The target is an MPN domain-containing protein from Flavobacteriaceae.

Target sequence: MKRIATFRDYLGELTVTYKRTEKFIKKIGSSQDAAEFMRPYFEQCMDHQEEFKVLHLNNSNQVVNIHHVSSGSDVGTVVDVKAVVRNILHINTKSAILIHNHPSGGTKFSQSDIDLTRKIKEACLLFDIVVLDSLIITRETYRSMADEGVI

Starting binder sequence: SSEFYLFGNLPEVIENVANILRFEFKEKGYSDEAAEKVINIIRNVLEKFEGEDVLLEFKYTFKDGDTVTIFVQ

This is the structural model for those sequences.
């Protein structure tokens, strides 16, 4: 990343950086598409820390946002559903996929993962927003709650 | 602290940046005017890079050390 500018006032500091990239437009058609798209965003935490992220899609299933919600040794107990739903509404999202990683490499869905997913799904549905899936990503693989019929 | 990766055309990205920053500043007890100053700086940078294949990082650090990071691609 190359620094463009720094702007400072009495409230805080804005830092602006950039790097050249390839053009990237992504449409999500499957759990595998979502896992492959999201894997790079977990690269730094993959083996070290659990992170919880939400992938936001428009009506054409194109990616419009990735929201990093929380980090920690047990993100399932620290995810703030209000924050998840608030940001889904602010981004004008039409569907969402929930994603978290397991540094251990285990892919078992805990009961708290399932309960969290159902709670977010029910809350979003009140606003006609569909939570399509919840994924676990590891270094080696992924698992999908929707593919396994858990949700 | 919070982190977002926004995708889309320039008007959509600007609207999403504005919504994120207005909320984050309000949660700190700061005015909408303070948020709008930062939003306008970000808008000017986004307009300068419109059509270019870049990943932009906008990181705002509050005095208490909390950050809001917005990546735009």

All structures and binding outcomes here are computer predictions, not measurements.

## Tyrosine at 7

Does the binder mutation F7→Y loosen its hold on the target?

Yes, the predicted hold is much weaker. In the binder's first strand, F7 rests against target F37, V63, V64 and I66. Tyrosine keeps the backbone hydrogen bond to V64 but trades F37 and I66 for target F24 and a hydrogen bond to Y41. Its hydroxyl may displace the ring from this hydrophobic patch. The starting design remains the template for the next candidate.

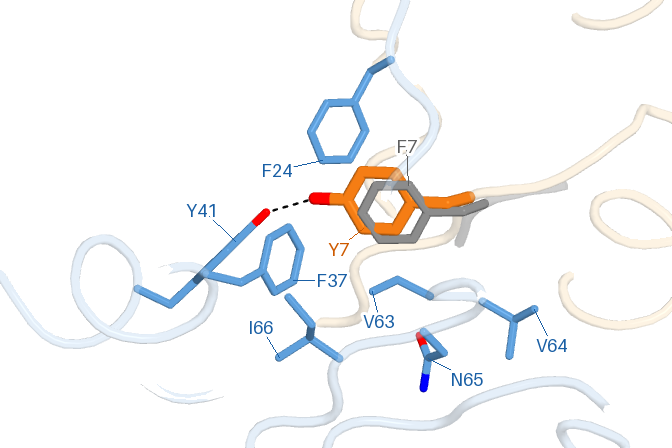
F7→Y, with the old side chain gray, the new one orange, and target residues including F24, F37, Y41 and I66 blue. Only one of the repeated predictions is pictured each time, with dashes for its possible hydrogen bonds; the description keeps to bonds found in a majority of the models.

## Isoleucine at 3

Is binding impaired by E3→I?

Not at all; predicted binding is enhanced. Both residues pair the first strand's backbone with target H68, but isoleucine also lies against that histidine, probably adding useful nonpolar contact. This candidate becomes the template.

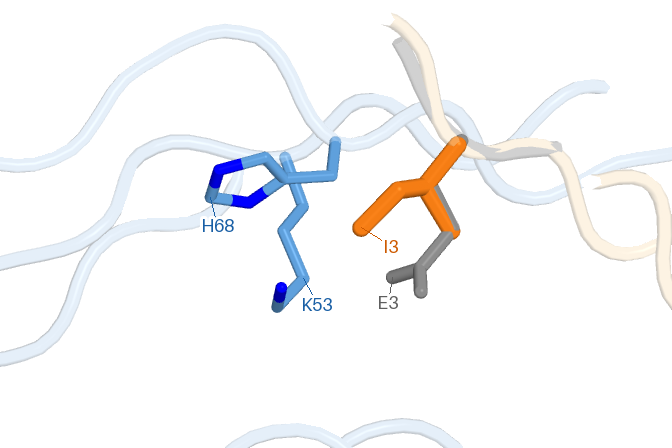
E3→I beside target K53 and H68.

## Tryptophan at 73

If Q73→W were made, would binding suffer?

Yes, modelled binding suffers. The binder's last residue touches target T21 either way. Binder E52 gains a hydrogen bond to target K23, but binder D53 loses contact with K23, and binder F49 and L56 leave target Y18. The bulky ring may unsettle nearby packing. Q73 stays.

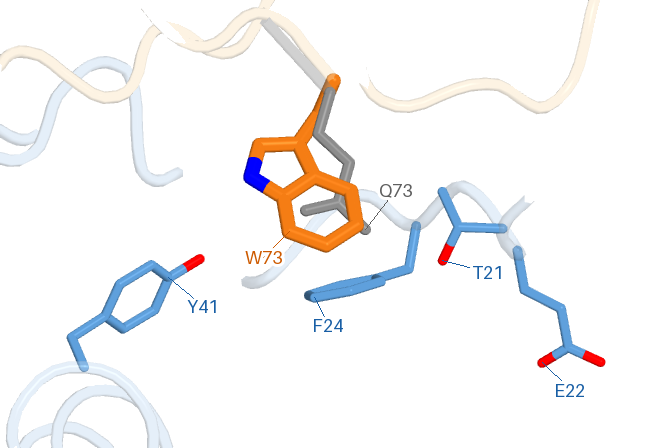
Q73→W near target T21, E22 and F24.

## Glutamine at 52

Should E52→Q be considered a gain-of-binding mutation?

No, it is predicted to be neutral. Removing this loop residue's charge ends its salt bridge with target R20 and leaves no lasting contact, so the bridge seems to contribute little. The template keeps E52.

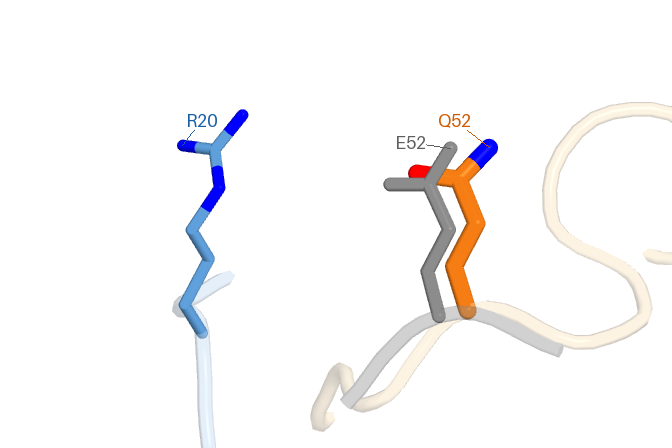
E52→Q opposite target R20.

## Valine at 16

Could N16→V boost affinity for the target?

No, it likely reduces computed affinity. This residue in the first helix meets target I91 before and after, but binder F23 loses contact with target H90. A branched side chain may hinder how the helix settles. Valine is not adopted.

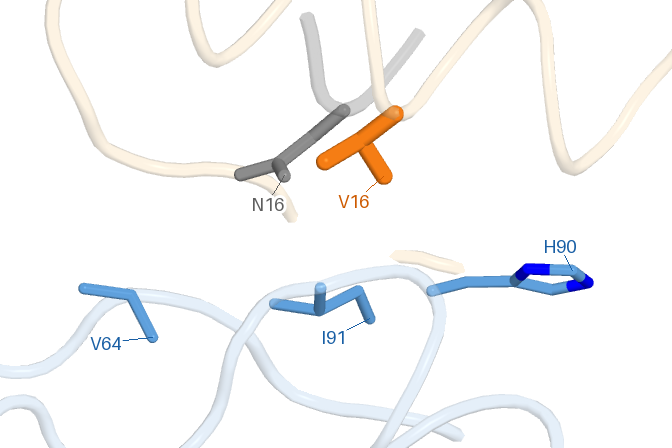
N16→V near target V64, H90 and I91.

## Leucine at 30

Should I expect Y30→L to boost binding?

No, expect little change. The loop tyrosine leans on target L11, which the shorter leucine only grazes, and binder K63 loses its backbone hydrogen bond to L11. Neither loss appears costly. Y30 stays.

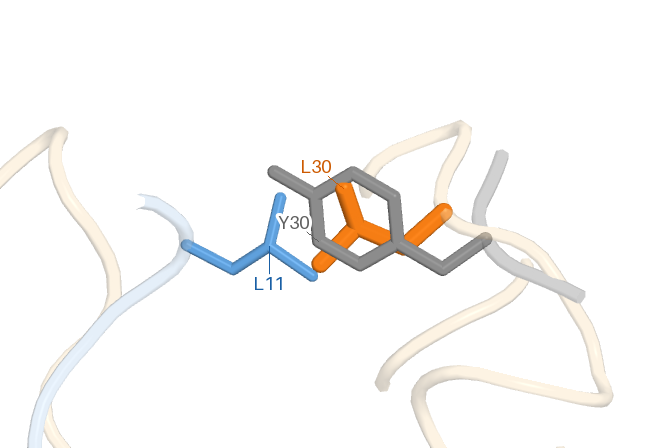
Y30→L beside target L11.

## Tyrosine at 63

Does K63→Y weaken the binder's grip?

No, the modelled grip is essentially unaffected. This loop position keeps its backbone hydrogen bond to target L11 but stops packing against Y10 and L11. Binder F25 now reaches L11, perhaps compensating. The template is unchanged.

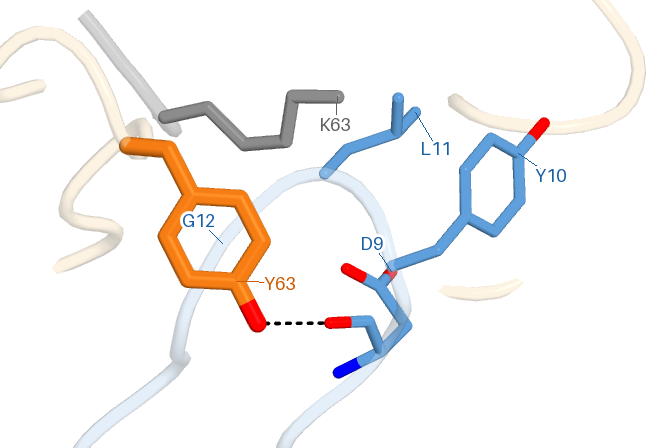
K63→Y near target D9, Y10 and L11.

## Positions 7 and 54

Is binding impaired by F7→Q + V54→I?

Yes, predicted binding is severely impaired. Glutamine retains only the backbone bond to target V64, giving up the ring's hydrophobic packing. In the second strand, I54 touches target Y18, K19 and R20 just as valine does. Binder F49 also leaves target Y18, and binder D53 leaves target K23. Position 7 looks the likelier cause, but this candidate cannot separate the mutations. Neither is kept.

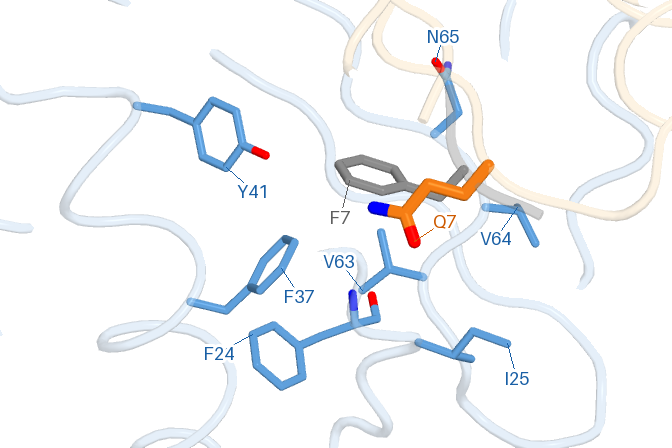
F7→Q among target F37, Y41, V63 and V64.

## Serine at 16

If N16→S were made, would binding suffer?

No, computed binding actually improves. Serine only brushes target H90 and I91, where asparagine presses on I91, and binder Y5 gains a backbone hydrogen bond to target N65. Given valine's decline, a small, unbranched residue may let the helix and neighboring strand settle better. S16 joins the template.

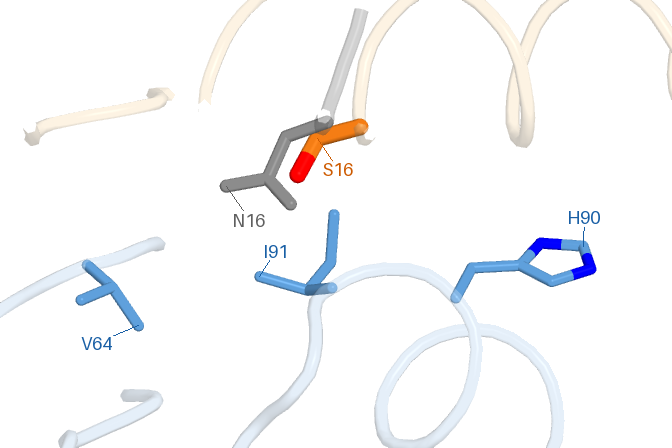
N16→S near target V64, H90 and I91.

## Isoleucine at 56

Does L56→I count as a gain-of-binding mutation?

No, predicted binding is about the same. Leucine in the second strand sits against target Y18, whereas isoleucine skims V16, T17 and Y18. The exact hydrophobic shape seems to matter little here. L56 stays.

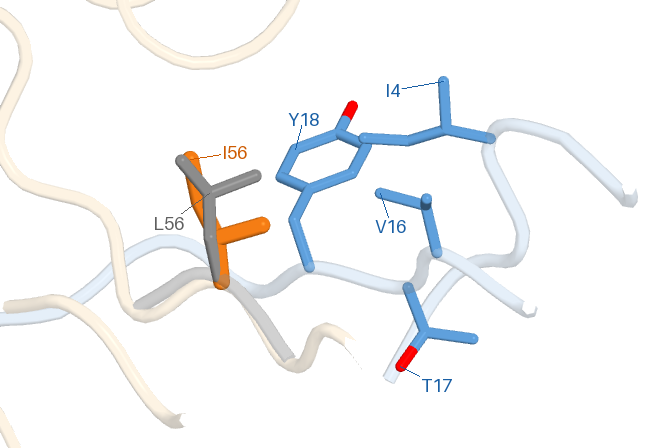
L56→I alongside target V16, T17 and Y18.

## Asparagine at 23

Could F23→N boost affinity?

No, it likely lowers modelled affinity. Both side chains reach from the first helix to target R86 and H90. Asparagine adds a hydrogen bond to R86, but binder Y5 loses its bond to target N65. A broad aromatic face probably suits these flat side chains better than a small amide does. F23 is retained.

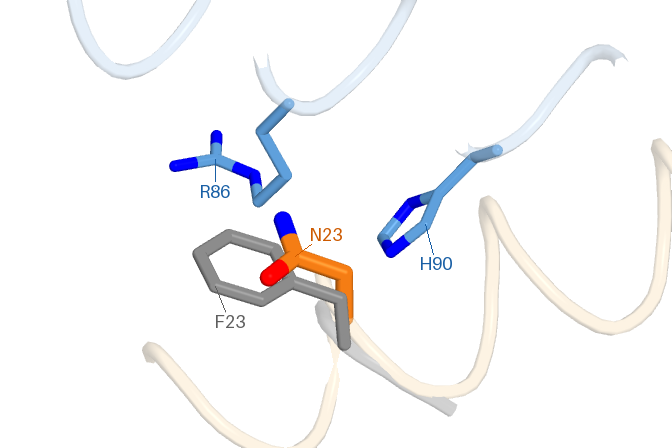
F23→N facing target R86 and H90.

## Arginine at 6

Should I expect L6→R to boost binding?

No, expect a steep decline. Leucine lies against target N65, while arginine meets F24 instead. Along the same strand, binder I3 loses its backbone bond to target H68, and binder F4 leaves H67 and N87 for target Y41. Binder V38 and V45 newly reach target L14 and V16, but the long, charged side chain appears to dislodge the first strand. L6 stays.

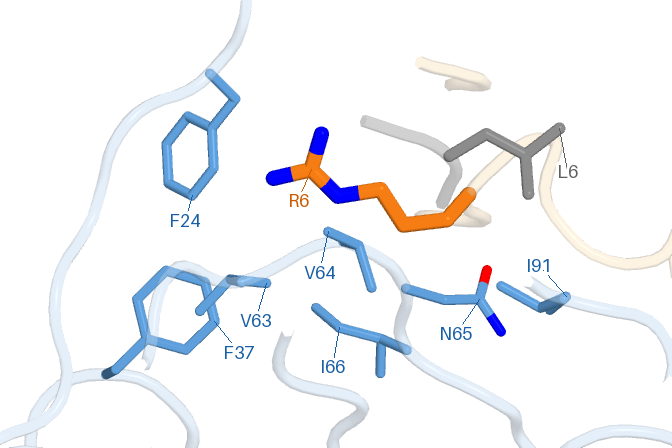
L6→R near target F24, V64, N65 and I66.

## Positions 23 and 55

Does F23→L + L55→I reduce how well the binder holds on?

Yes, the computed hold is greatly reduced. L23 still touches target R86 and H90, though without a ring. I55 keeps the second strand's backbone bond to target K19 but shifts its packing to T21. Binder E27 gains a salt bridge with target R86, while binder Y5 loses its bond to target N65 and binder V54 leaves target Y18. Either mutation could be responsible, and both are dropped.

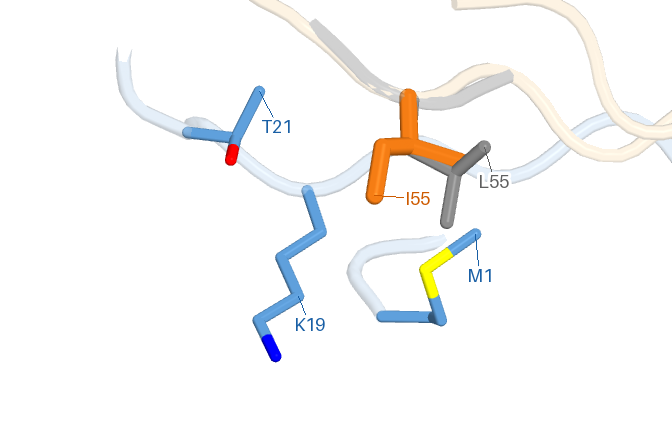
L55→I near target M1, K19 and T21.

## Tyrosine at 53

Is binding impaired by D53→Y?

No, predicted binding is preserved. This loop residue keeps its backbone pairing with target T21 and its contact with K23, adding E22. Further hydrogen bonding to T21 appears, but binder V54 leaves target Y18, so the changes may cancel. D53 stays.

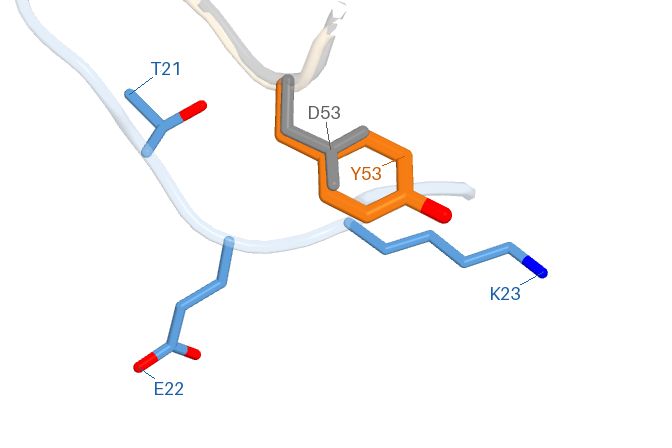
D53→Y beside target T21, E22 and K23.

## Proline at 63

If K63→P were made, would binding suffer?

No, modelled binding holds steady. Proline, which has no backbone NH, loses the hydrogen bond to target L11 and the contact with Y10, though it still touches L11. As with tyrosine, this loop seems tolerant. The template keeps K63.

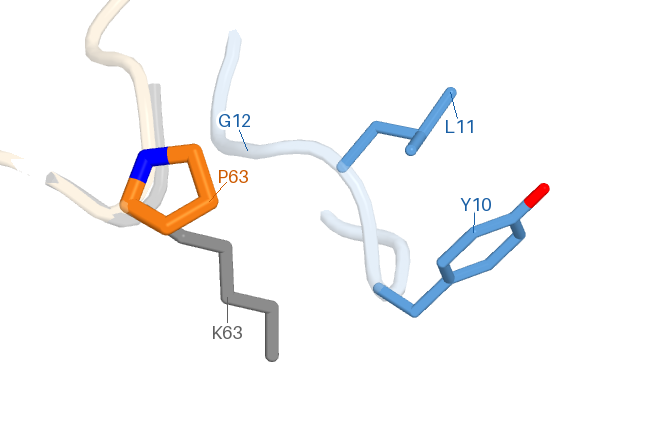
K63→P near target Y10, L11 and G12.

## Positions 4 and 19

Should F4→N + N19→S be considered a gain-of-binding pair?

Yes, it gains predicted binding. In the first strand, F4 rests on target H67 and N87, whereas N4 hydrogen bonds to target N65 and N87, matching amide with amide. In the first helix, S19 gives up asparagine's bond to the backbone of target H90 but still touches that residue, as binder I20 now does too. Polar matching and a closer helix may both help, though neither mutation is tested alone. Both enter the template.

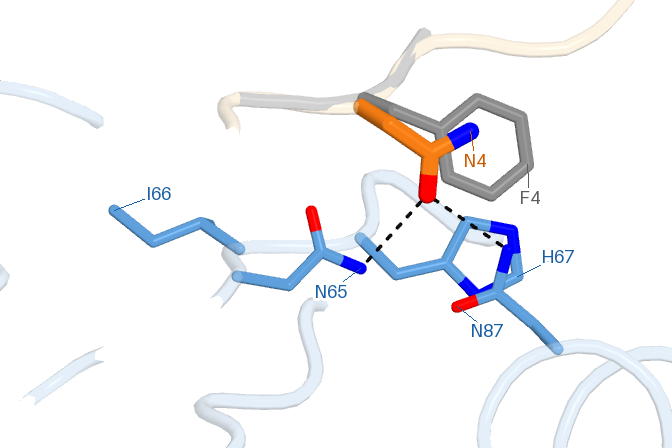
F4→N among target N65, H67 and N87.

## Lysine at 7

Could F7→K boost affinity?

No, computed affinity likely stays level. Lysine loses target F37 and I66 but keeps V63, V64 and the backbone bond, perhaps through its long nonpolar stem. Binder S19 gains a hydrogen bond to target H90, and binder Q73 one to the backbone of target E22. These gains or the altered template might offset the loss, but the contacts do not fully explain why lysine fares better than tyrosine. F7 stays.

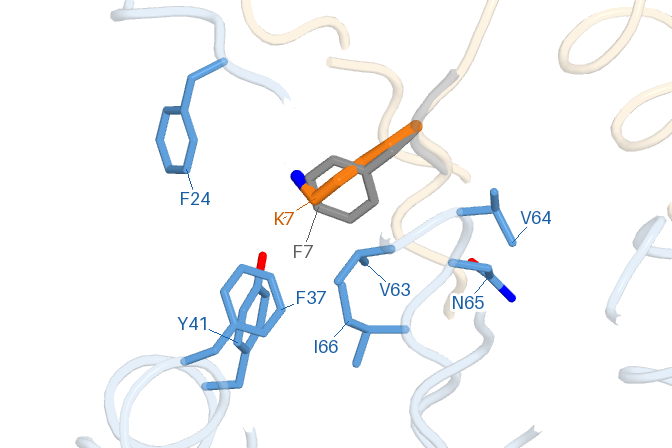
F7→K among target F37, V63, V64 and I66.

## What this target wants

The best design carries E3→I + F4→N + N16→S + N19→S. It is predicted to bind far better than the starting design, with a confidently modelled interface.

Final binder sequence: SSINYLFGNLPEVIESVASILRFEFKEKGYSDEAAEKVINIIRNVLEKFEGEDVLLEFKYTFKDGDTVTIFVQ

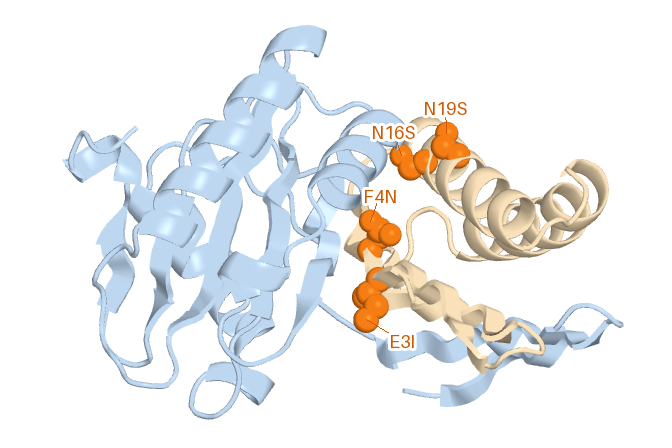
The final complex, with the target pale blue, the binder pale orange, and side chains that differ from the start as orange spheres.

The predictions favor a binder that pairs with two target strands. Binder positions 3, 5 and 7 form backbone bonds with target H68, I66 and V64, while positions 53 to 61 run along target T21 to E13. Hydrophobic binder residues I41, I42, F49, L56 and F58 cover target I4, F7, L14, V16 and Y18, though most are untested by mutation.

In the binder's first strand, the predictions favor isoleucine at 3, leucine at 6 and phenylalanine at 7, where lysine is tolerated in the final template. In the first helix, they favor small serine at 16 and an aromatic ring at 23 against target R86 and H90. Asparagine at 4, facing target N65 and N87, and serine at 19 are supported only as a pair.

Binder positions 30, 52, 53, 56 and 63 accept the mutations tried without predicted benefit. The predictions argue against arginine at 6, tyrosine at 7, valine at 16, asparagine at 23 and tryptophan at 73, and against F7→Q + V54→I and F23→L + L55→I. A new hydrogen bond or salt bridge is no assurance of better predicted binding when existing packing or strand contacts are lost with it.